The target is the Phage-Barnase-EndoU-ColicinE5/D-RelE like nuclease 3 domain-containing protein from Paenibacillaceae.

Target sequence, possibly a single domain: MPEKIGIIKTKEIQHLGLTVPVGTPIFIGDQNREHMRDQHPEDYRNYGHYLNEIIAQPDYVAKHPKDGSIQYIKEYGSPEDRVLVAVRMTAKGTFFARTLFVMSKEKWTSYSENEYLFPYI

Starting nanobody, numbered sequentially along the chain: QLQLVESGGGLVQPGGSLRLSCEASGFIENILLFYWYRQAPGKQRELVAFIYASGRTGYADSVKGRFTISRDNAKNTVYLQMNSLRPEDTAIYYCVTFQKVGDLVKTYWGKGTPVTVSS

Predicted structure:
Amino acid sequence: MPEKIGIIKTKEIQHLGLTVPVGTPIFIGDQNREHMRDQHPEDYRNYGHYLNEIIAQPDYVAKHPKDGSIQYIKEYGSPEDRVLVAVRMTAKGTFFARTLFVMSKEKWTSYSENEYLFPYI
Amino acid sequence: QLQLVESGGGLVQPGGSLRLSCEASGFIENILLFYWYRQAPGKQRELVAFIYASGRTGYADSVKGRFTISRDNAKNTVYLQMNSLRPEDTAIYYCVTFQKVGDLVKTYWGKGTPVTVSS
């Protein structure tokens, strides 16, 4: 059984132009956690415990330019790590957290310059 | 070097209005985003509003409908129009910007302008 780890909220709907209702659930399954661990093992070790917090109270939201995923970004530490959790809809219309990683400086710059980022207010 | 100078703060009665200004000077190319933050004594810093170069804006729920952010690109100035002010709006207001310098994004803070809403 996948675990509910959050909901899609008003601010990301408004900023990103999403068409889903407020409160639409976000899930994570064992395969999603395994994928996160396999793709970015150090990042998952350091920040995997914060998945719920990152989705609930991000510092920024973005929509991925190619795959349309909803991306929740939260800053941790000094100097800060910018931890990104990517959430994507399945073919059946269910939303899953699929990816967790620390953004590179290059990715942060690209997102900022292209205005993909929205401060979460 | 980019410099940010806030102005327009002061003492105002509840229900009153203020307009804050933030003027960017120096090396002002590639300014991507302006923020207004505020911080009251003993409280955490709170993001109030933002405006992108494209004109896209957003507001904290606590100020939505009362505050309006805008920019004048010719003057490299961003404004925060604050209407229907309440005592809980009392804070030092900071202008913050992201600027692309080479391949990196740099963040700049102004010195802040104090706003007091009191009878």

All structures and binding outcomes here are computed predictions, and none has been measured.

The first mutant combines Y52E in CDR2 with F98Y in CDR3. Binder Y52 lies against target E115 and L117 and hydrogen-bonds to the L117 backbone, while binder F98 rests on target Y60 and W108. The pair is predicted to impair binding, so the starting design remains the running best. The mutant cannot be placed reliably on the target. Repulsion between the new glutamate and E115 is plausible, but the two mutations' effects cannot be separated.

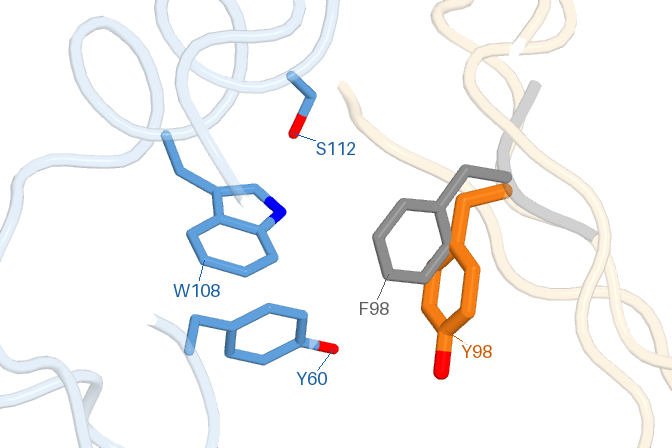
F98Y laid onto the earlier pose, with the old side chain gray, the new one orange, and target Y60, W108 and S112 blue. These views use one predicted model apiece and draw its polar contacts as dashes; some don't hold up in repeat predictions, and the text doesn't count them.

A53K lengthens a CDR2 residue that only grazes target E115. This mutant is predicted to bind more tightly and becomes the running best. The lysine also makes little contact, but the pose shifts: binder Y35 gains hydrogen bonds to target H15 and the P119 backbone, while binder L32, L47 and F50 lose some packing. The benefit may come from this repositioning or from longer-range attraction to E115.

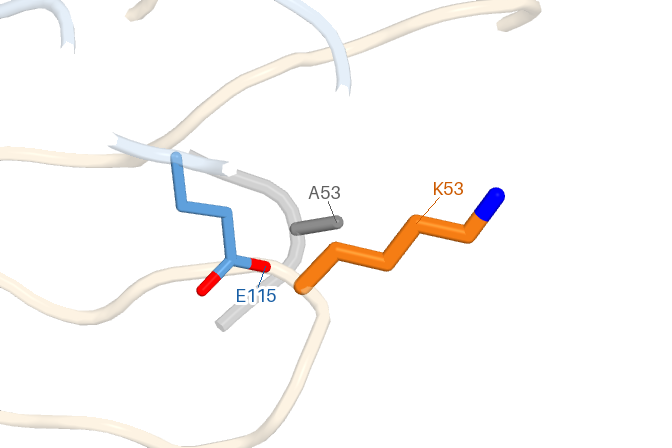
A53K beside target E115.

S54N replaces a CDR2 serine that hydrogen-bonds to target E115 through both backbone and side chain. The mutation is predicted to be deleterious and is dropped. Asparagine keeps those bonds and adds packing, but binder Y35 loses its bond to the target P119 backbone. The larger side chain may alter how the rest of the binder sits.

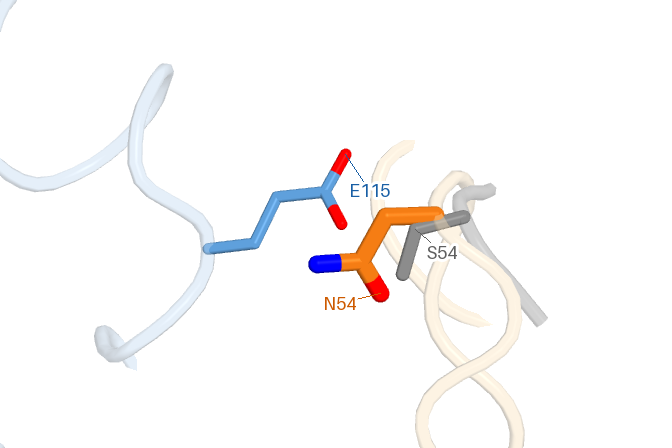
S54N beside target E115.

Y35F in CDR1 comes together with F50P in CDR2. Binder Y35 contacts target H15 and I121 and hydrogen-bonds to H15 and the P119 backbone, while binder F50 leans on target F118. Predicted binding is much weaker, and neither mutation is kept. No dependable arrangement of the complex emerges. Either change could be responsible, since phenylalanine lacks the bonding hydroxyl, and proline removes an aromatic ring and can distort a strand.

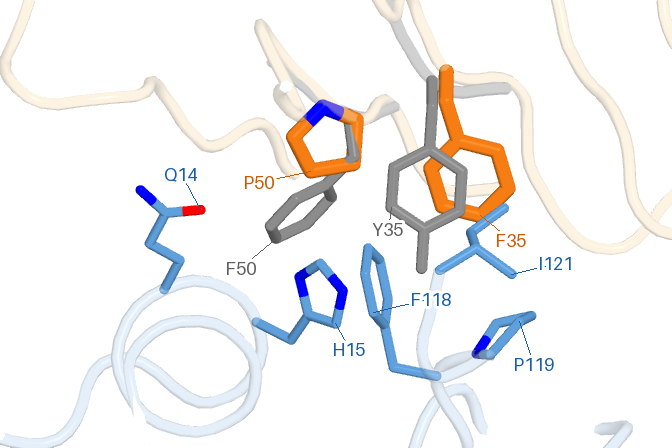
Y35F and F50P among target Q14, H15, F118, P119 and I121.

S54D puts an acid in place of the binder serine that bonds to target E115. It is predicted to be very harmful, and serine stays. The hydrogen bonds give way to a close approach of like charges, and binder K100 loses its bond to target S112. Repulsion from E115 is the likely reason that aspartate fares worse than the similarly sized asparagine.

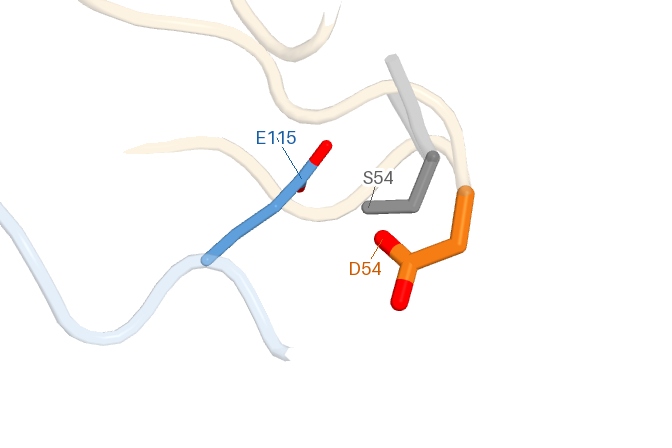
S54D next to target E115.

In CDR3, K100H replaces a lysine that touches and hydrogen-bonds to target S112. The mutation is predicted to be beneficial and joins A53K in the running best. Histidine preserves the bond. Elsewhere, binder L33, Y35 and F98 gain packing against target F118, P119 and Y60, respectively, although Y35 loses its bond to the P119 backbone and F98 leaves target I121. The gain may therefore reflect a better fit across the neighboring nonpolar surface.

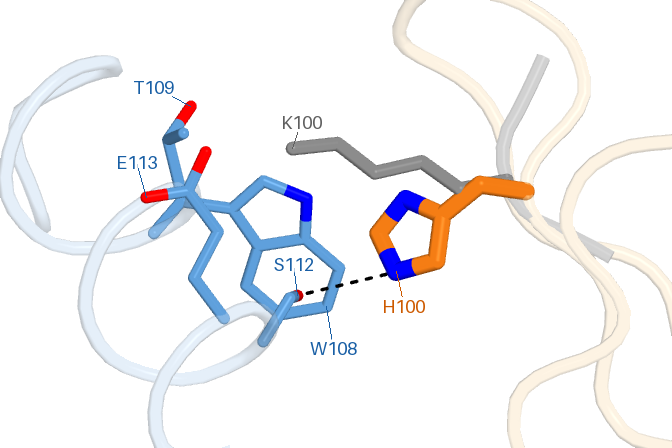
K100H with target W108, T109, S112 and E113.

The next mutant pairs Y52N with L104Y. Binder Y52 now sits against target E115 and F118 and bonds to the L117 backbone, while L104 in CDR3 only brushes target E80 and R82. The pair is predicted to impair binding severely and is discarded. N52 hydrogen-bonds to E115, as does the binder K53 backbone, and Y104 bonds to the target S78 backbone and touches P79. However, position 52 loses F118 and L117, and binder R56 loses its bond to the E115 backbone. The new polar contacts apparently do not make up for these losses, though neither mutation can be blamed alone.

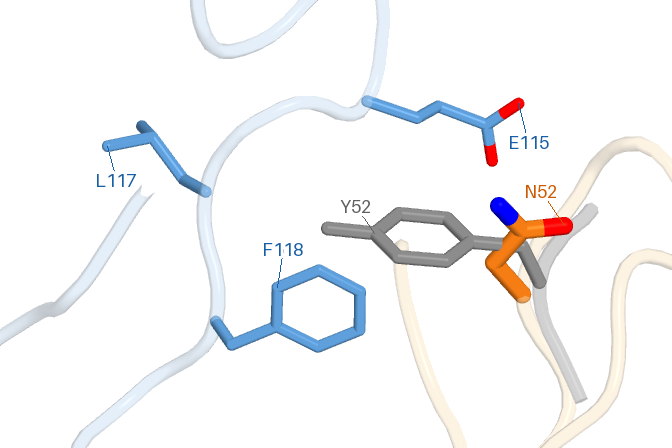
Y52N with target E115, L117 and F118.

T107I changes a CDR3 threonine that scarcely reaches target P119 and I121. It is predicted to improve binding and is carried forward. Isoleucine settles against both residues, probably because a larger, wholly nonpolar side chain suits this hydrophobic patch at the end of the target chain.

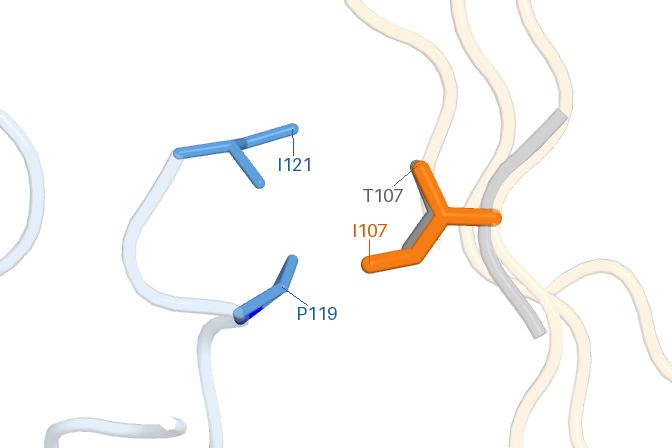
T107I beside target P119 and I121.

F50Y adds a hydroxyl to the binder ring that contacts target H15 and F118. The mutant is predicted to bind more weakly, so phenylalanine remains. Tyrosine keeps F118 but loses H15, which suggests that the hydroxyl is poorly accommodated there.

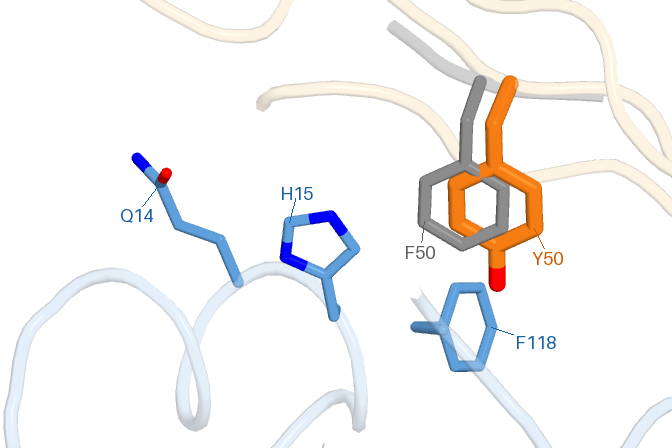
F50Y with target Q14, H15 and F118.

Y35H and I107M alter two binder residues that both contact target P119 and I121. Y35 also touches and hydrogen-bonds to target H15. The combination is predicted to be strongly deleterious and is not retained. Its position on the target is too uncertain to assign contacts. A shorter ring and a more flexible chain may fit the shared patch poorly, but their separate contributions are unknown.

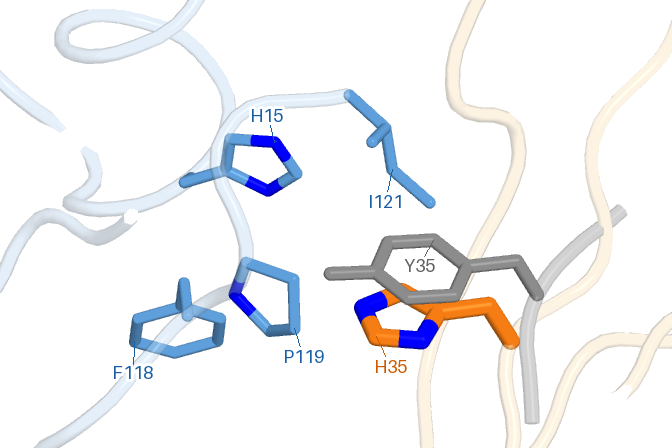
Y35H among target H15, F118, P119 and I121.

D103Y replaces a CDR3 aspartate that forms a salt bridge with target K105 and bonds through its own backbone to target R82. The mutation is predicted to be neutral, and the running best keeps aspartate. Tyrosine retains the backbone bond and lies against target R82, K105 and W108. The added packing seems roughly to offset the lost salt bridge.

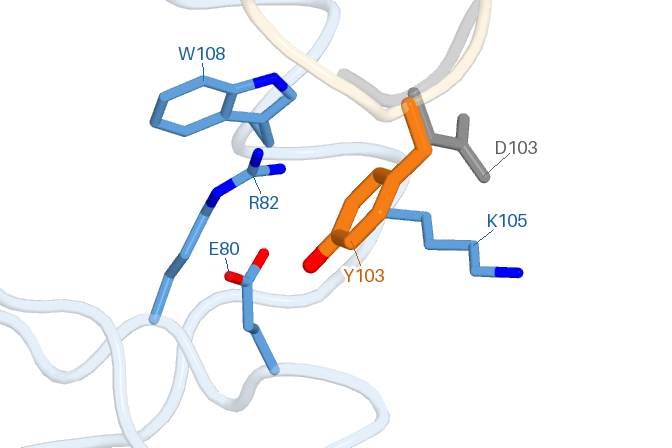
D103Y with target E80, R82, K105 and W108.

F98R changes the binder ring that now nestles among target Y60, L117 and P119. This mutant is predicted to bind far more weakly and is set aside. No reliable binding geometry is found. The likely cost is the loss of aromatic packing together with the placement of a charge in largely nonpolar surroundings.

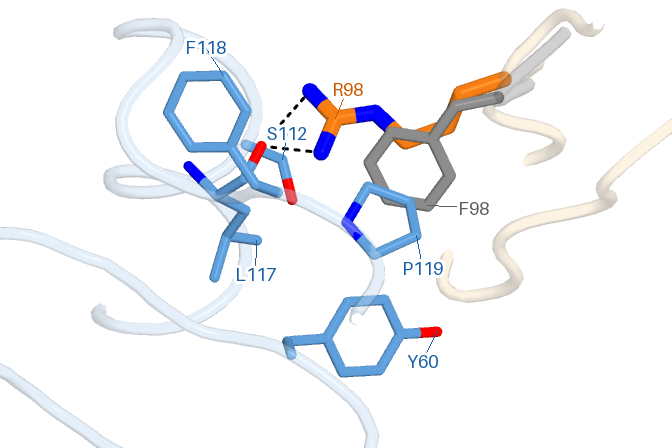
F98R among target Y60, S112, L117, F118 and P119.

Y52H shrinks the binder ring that contacts target E115 and F118 and bonds to the L117 backbone. The predicted effect is very harmful, and the mutation is dropped. Histidine touches only E115. Binder S54 also loses its hydrogen bonds to E115, and binder F50 parts from target H15. A large ring at position 52 may help hold the rest of CDR2 in place.

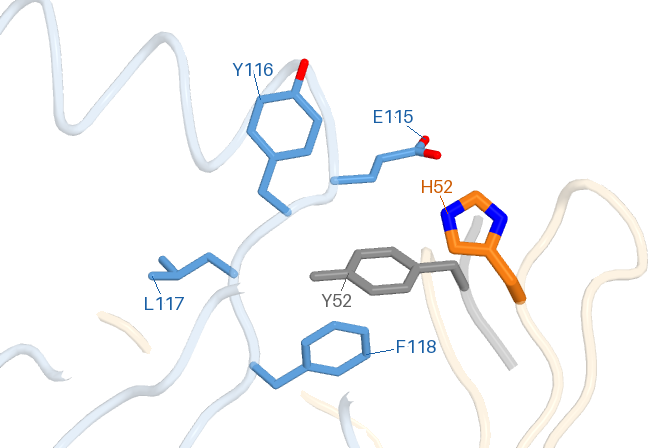
Y52H with target E115, Y116, L117 and F118.

Y52F and F98D come next. The first removes the hydroxyl from the binder tyrosine bonded to the target L117 backbone, and the second replaces the ring against target Y60, L117 and P119. Together they are predicted to impair binding greatly, leaving the running best unchanged. The complex cannot be modelled with confidence. By analogy with F98R, the charge at position 98 is a plausible cause, although this mutant does not isolate it.

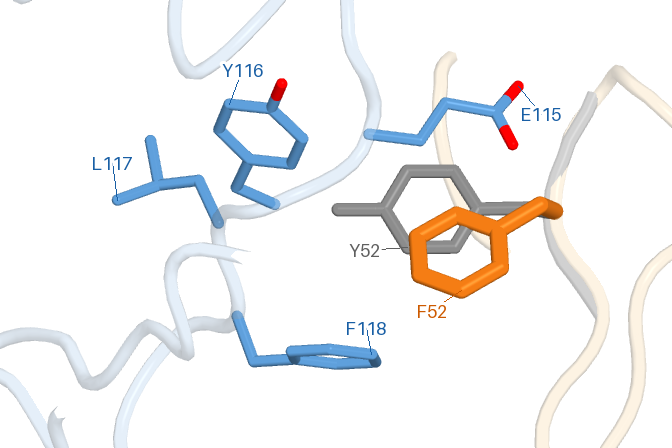
Y52F laid onto the earlier pose, with target E115, Y116, L117 and F118.

L33V shortens a CDR1 side chain that rests on target F118. Much weaker binding is predicted, so leucine is retained. Valine makes no consistent contact with the target. Binder Y35 also loses its bond to target H15 and its packing with I121, and binder F50 loses H15. Leucine's reach appears to support these neighboring contacts as well as its own.

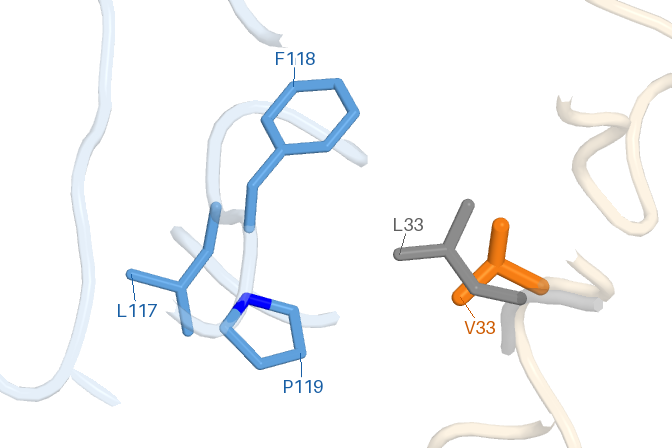
L33V near target L117, F118 and P119.

S54N returns, now in a binder carrying H100 and I107, where the serine still hydrogen-bonds to target E115. Here it is predicted to be strongly deleterious and is again dropped. Asparagine keeps the bonds and adds packing, while binder D103 loses its salt bridge to target K105. The local contacts do not explain so large a penalty.

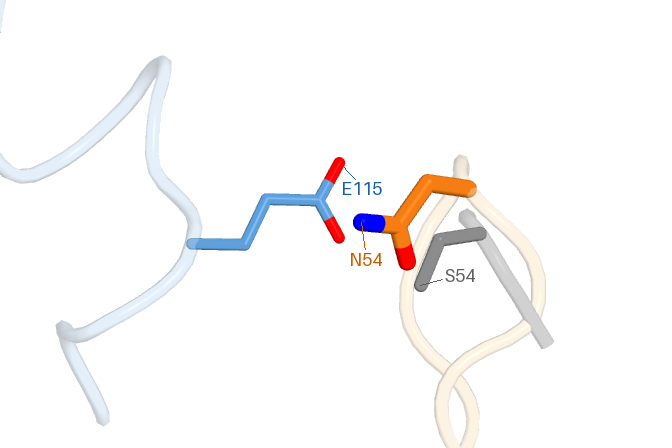
S54N with target E115.

Another mutant combines Y52F with H100R. Binder Y52 contacts target E115 and F118 and bonds to the L117 backbone, while binder H100 now simply rests against target S112. The pair is predicted to be helpful, and both mutations enter the running best. F52 keeps the ring's packing without the hydrogen bond. R100 bonds to S112 and forms a salt bridge with target E113, while binder L47 loses contact with target Q14. The salt bridge may contribute, but neither mutation is tested alone. The hydroxyl at position 52 appears dispensable here, which adds to the suspicion that F98D caused the earlier loss.

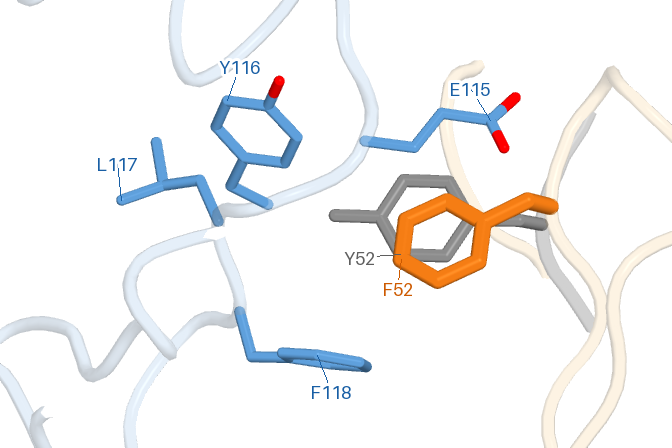
Y52F with target E115, Y116, L117 and F118.

R56L replaces a CDR2 arginine that hydrogen-bonds to the backbone of target E115. The mutant is predicted to bind more weakly, and arginine stays. Leucine finds no lasting contact. The penalty probably reflects the missing bond, and perhaps the loss of positive charge near E115.

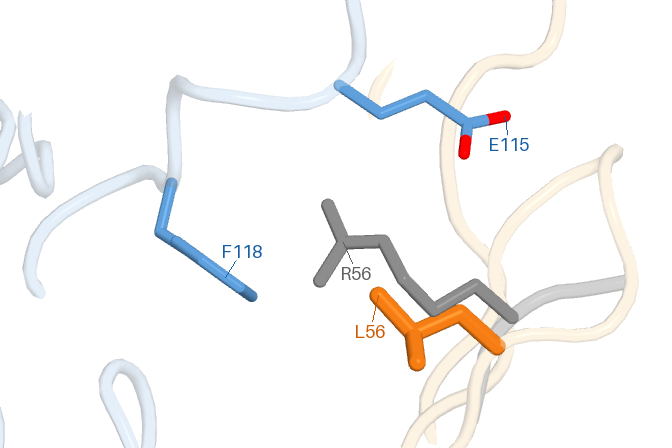
R56L near target E115 and F118.

The best design overall carries Y52F, A53K, K100R (by way of histidine) and T107I. It is predicted to bind far more tightly than the starting nanobody, and its interface is modelled with confidence.

Final sequence: QLQLVESGGGLVQPGGSLRLSCEASGFIENILLFYWYRQAPGKQRELVAFIFKSGRTGYADSVKGRFTISRDNAKNTVYLQMNSLRPEDTAIYYCVTFQRVGDLVKIYWGKGTPVTVSS

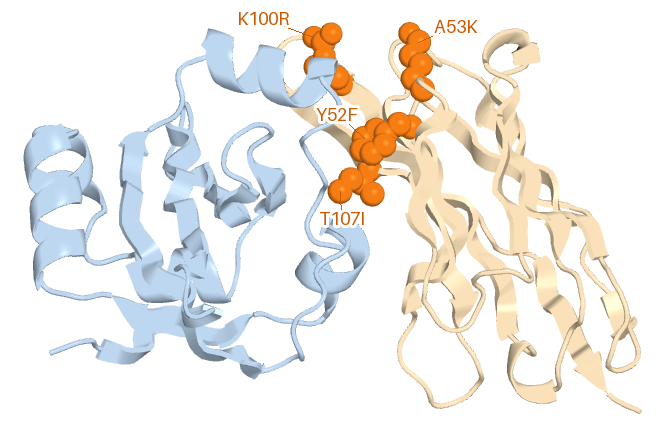
The whole final complex, with the target pale blue, the binder pale orange, and the side chains that differ from the start as orange spheres.

The predictions favor a binder that covers target Y60 and the stretch from L117 to I121 with aromatic and aliphatic side chains. Binder L33, F50 and F52 gather around target F118, binder F98 meets target Y60, L117 and P119, and binder I107 covers target P119 and I121. Binder Y35 shares that patch and hydrogen-bonds to target H15. Around this core, the favored binder residues complement the target's acids: a small, neutral S54 bonded to E115, basic K53 and R56 nearby, and R100 reaching S112 and E113. Binder position 103 accepts either aspartate or tyrosine.

The predictions disfavor a charge at binder position 98, an acid facing target E115, smaller side chains at 33 or 52, asparagine at 54, a hydroxyl on F50 and leucine at 56. Replacing Y35 also looks risky, although that evidence comes only from double mutants.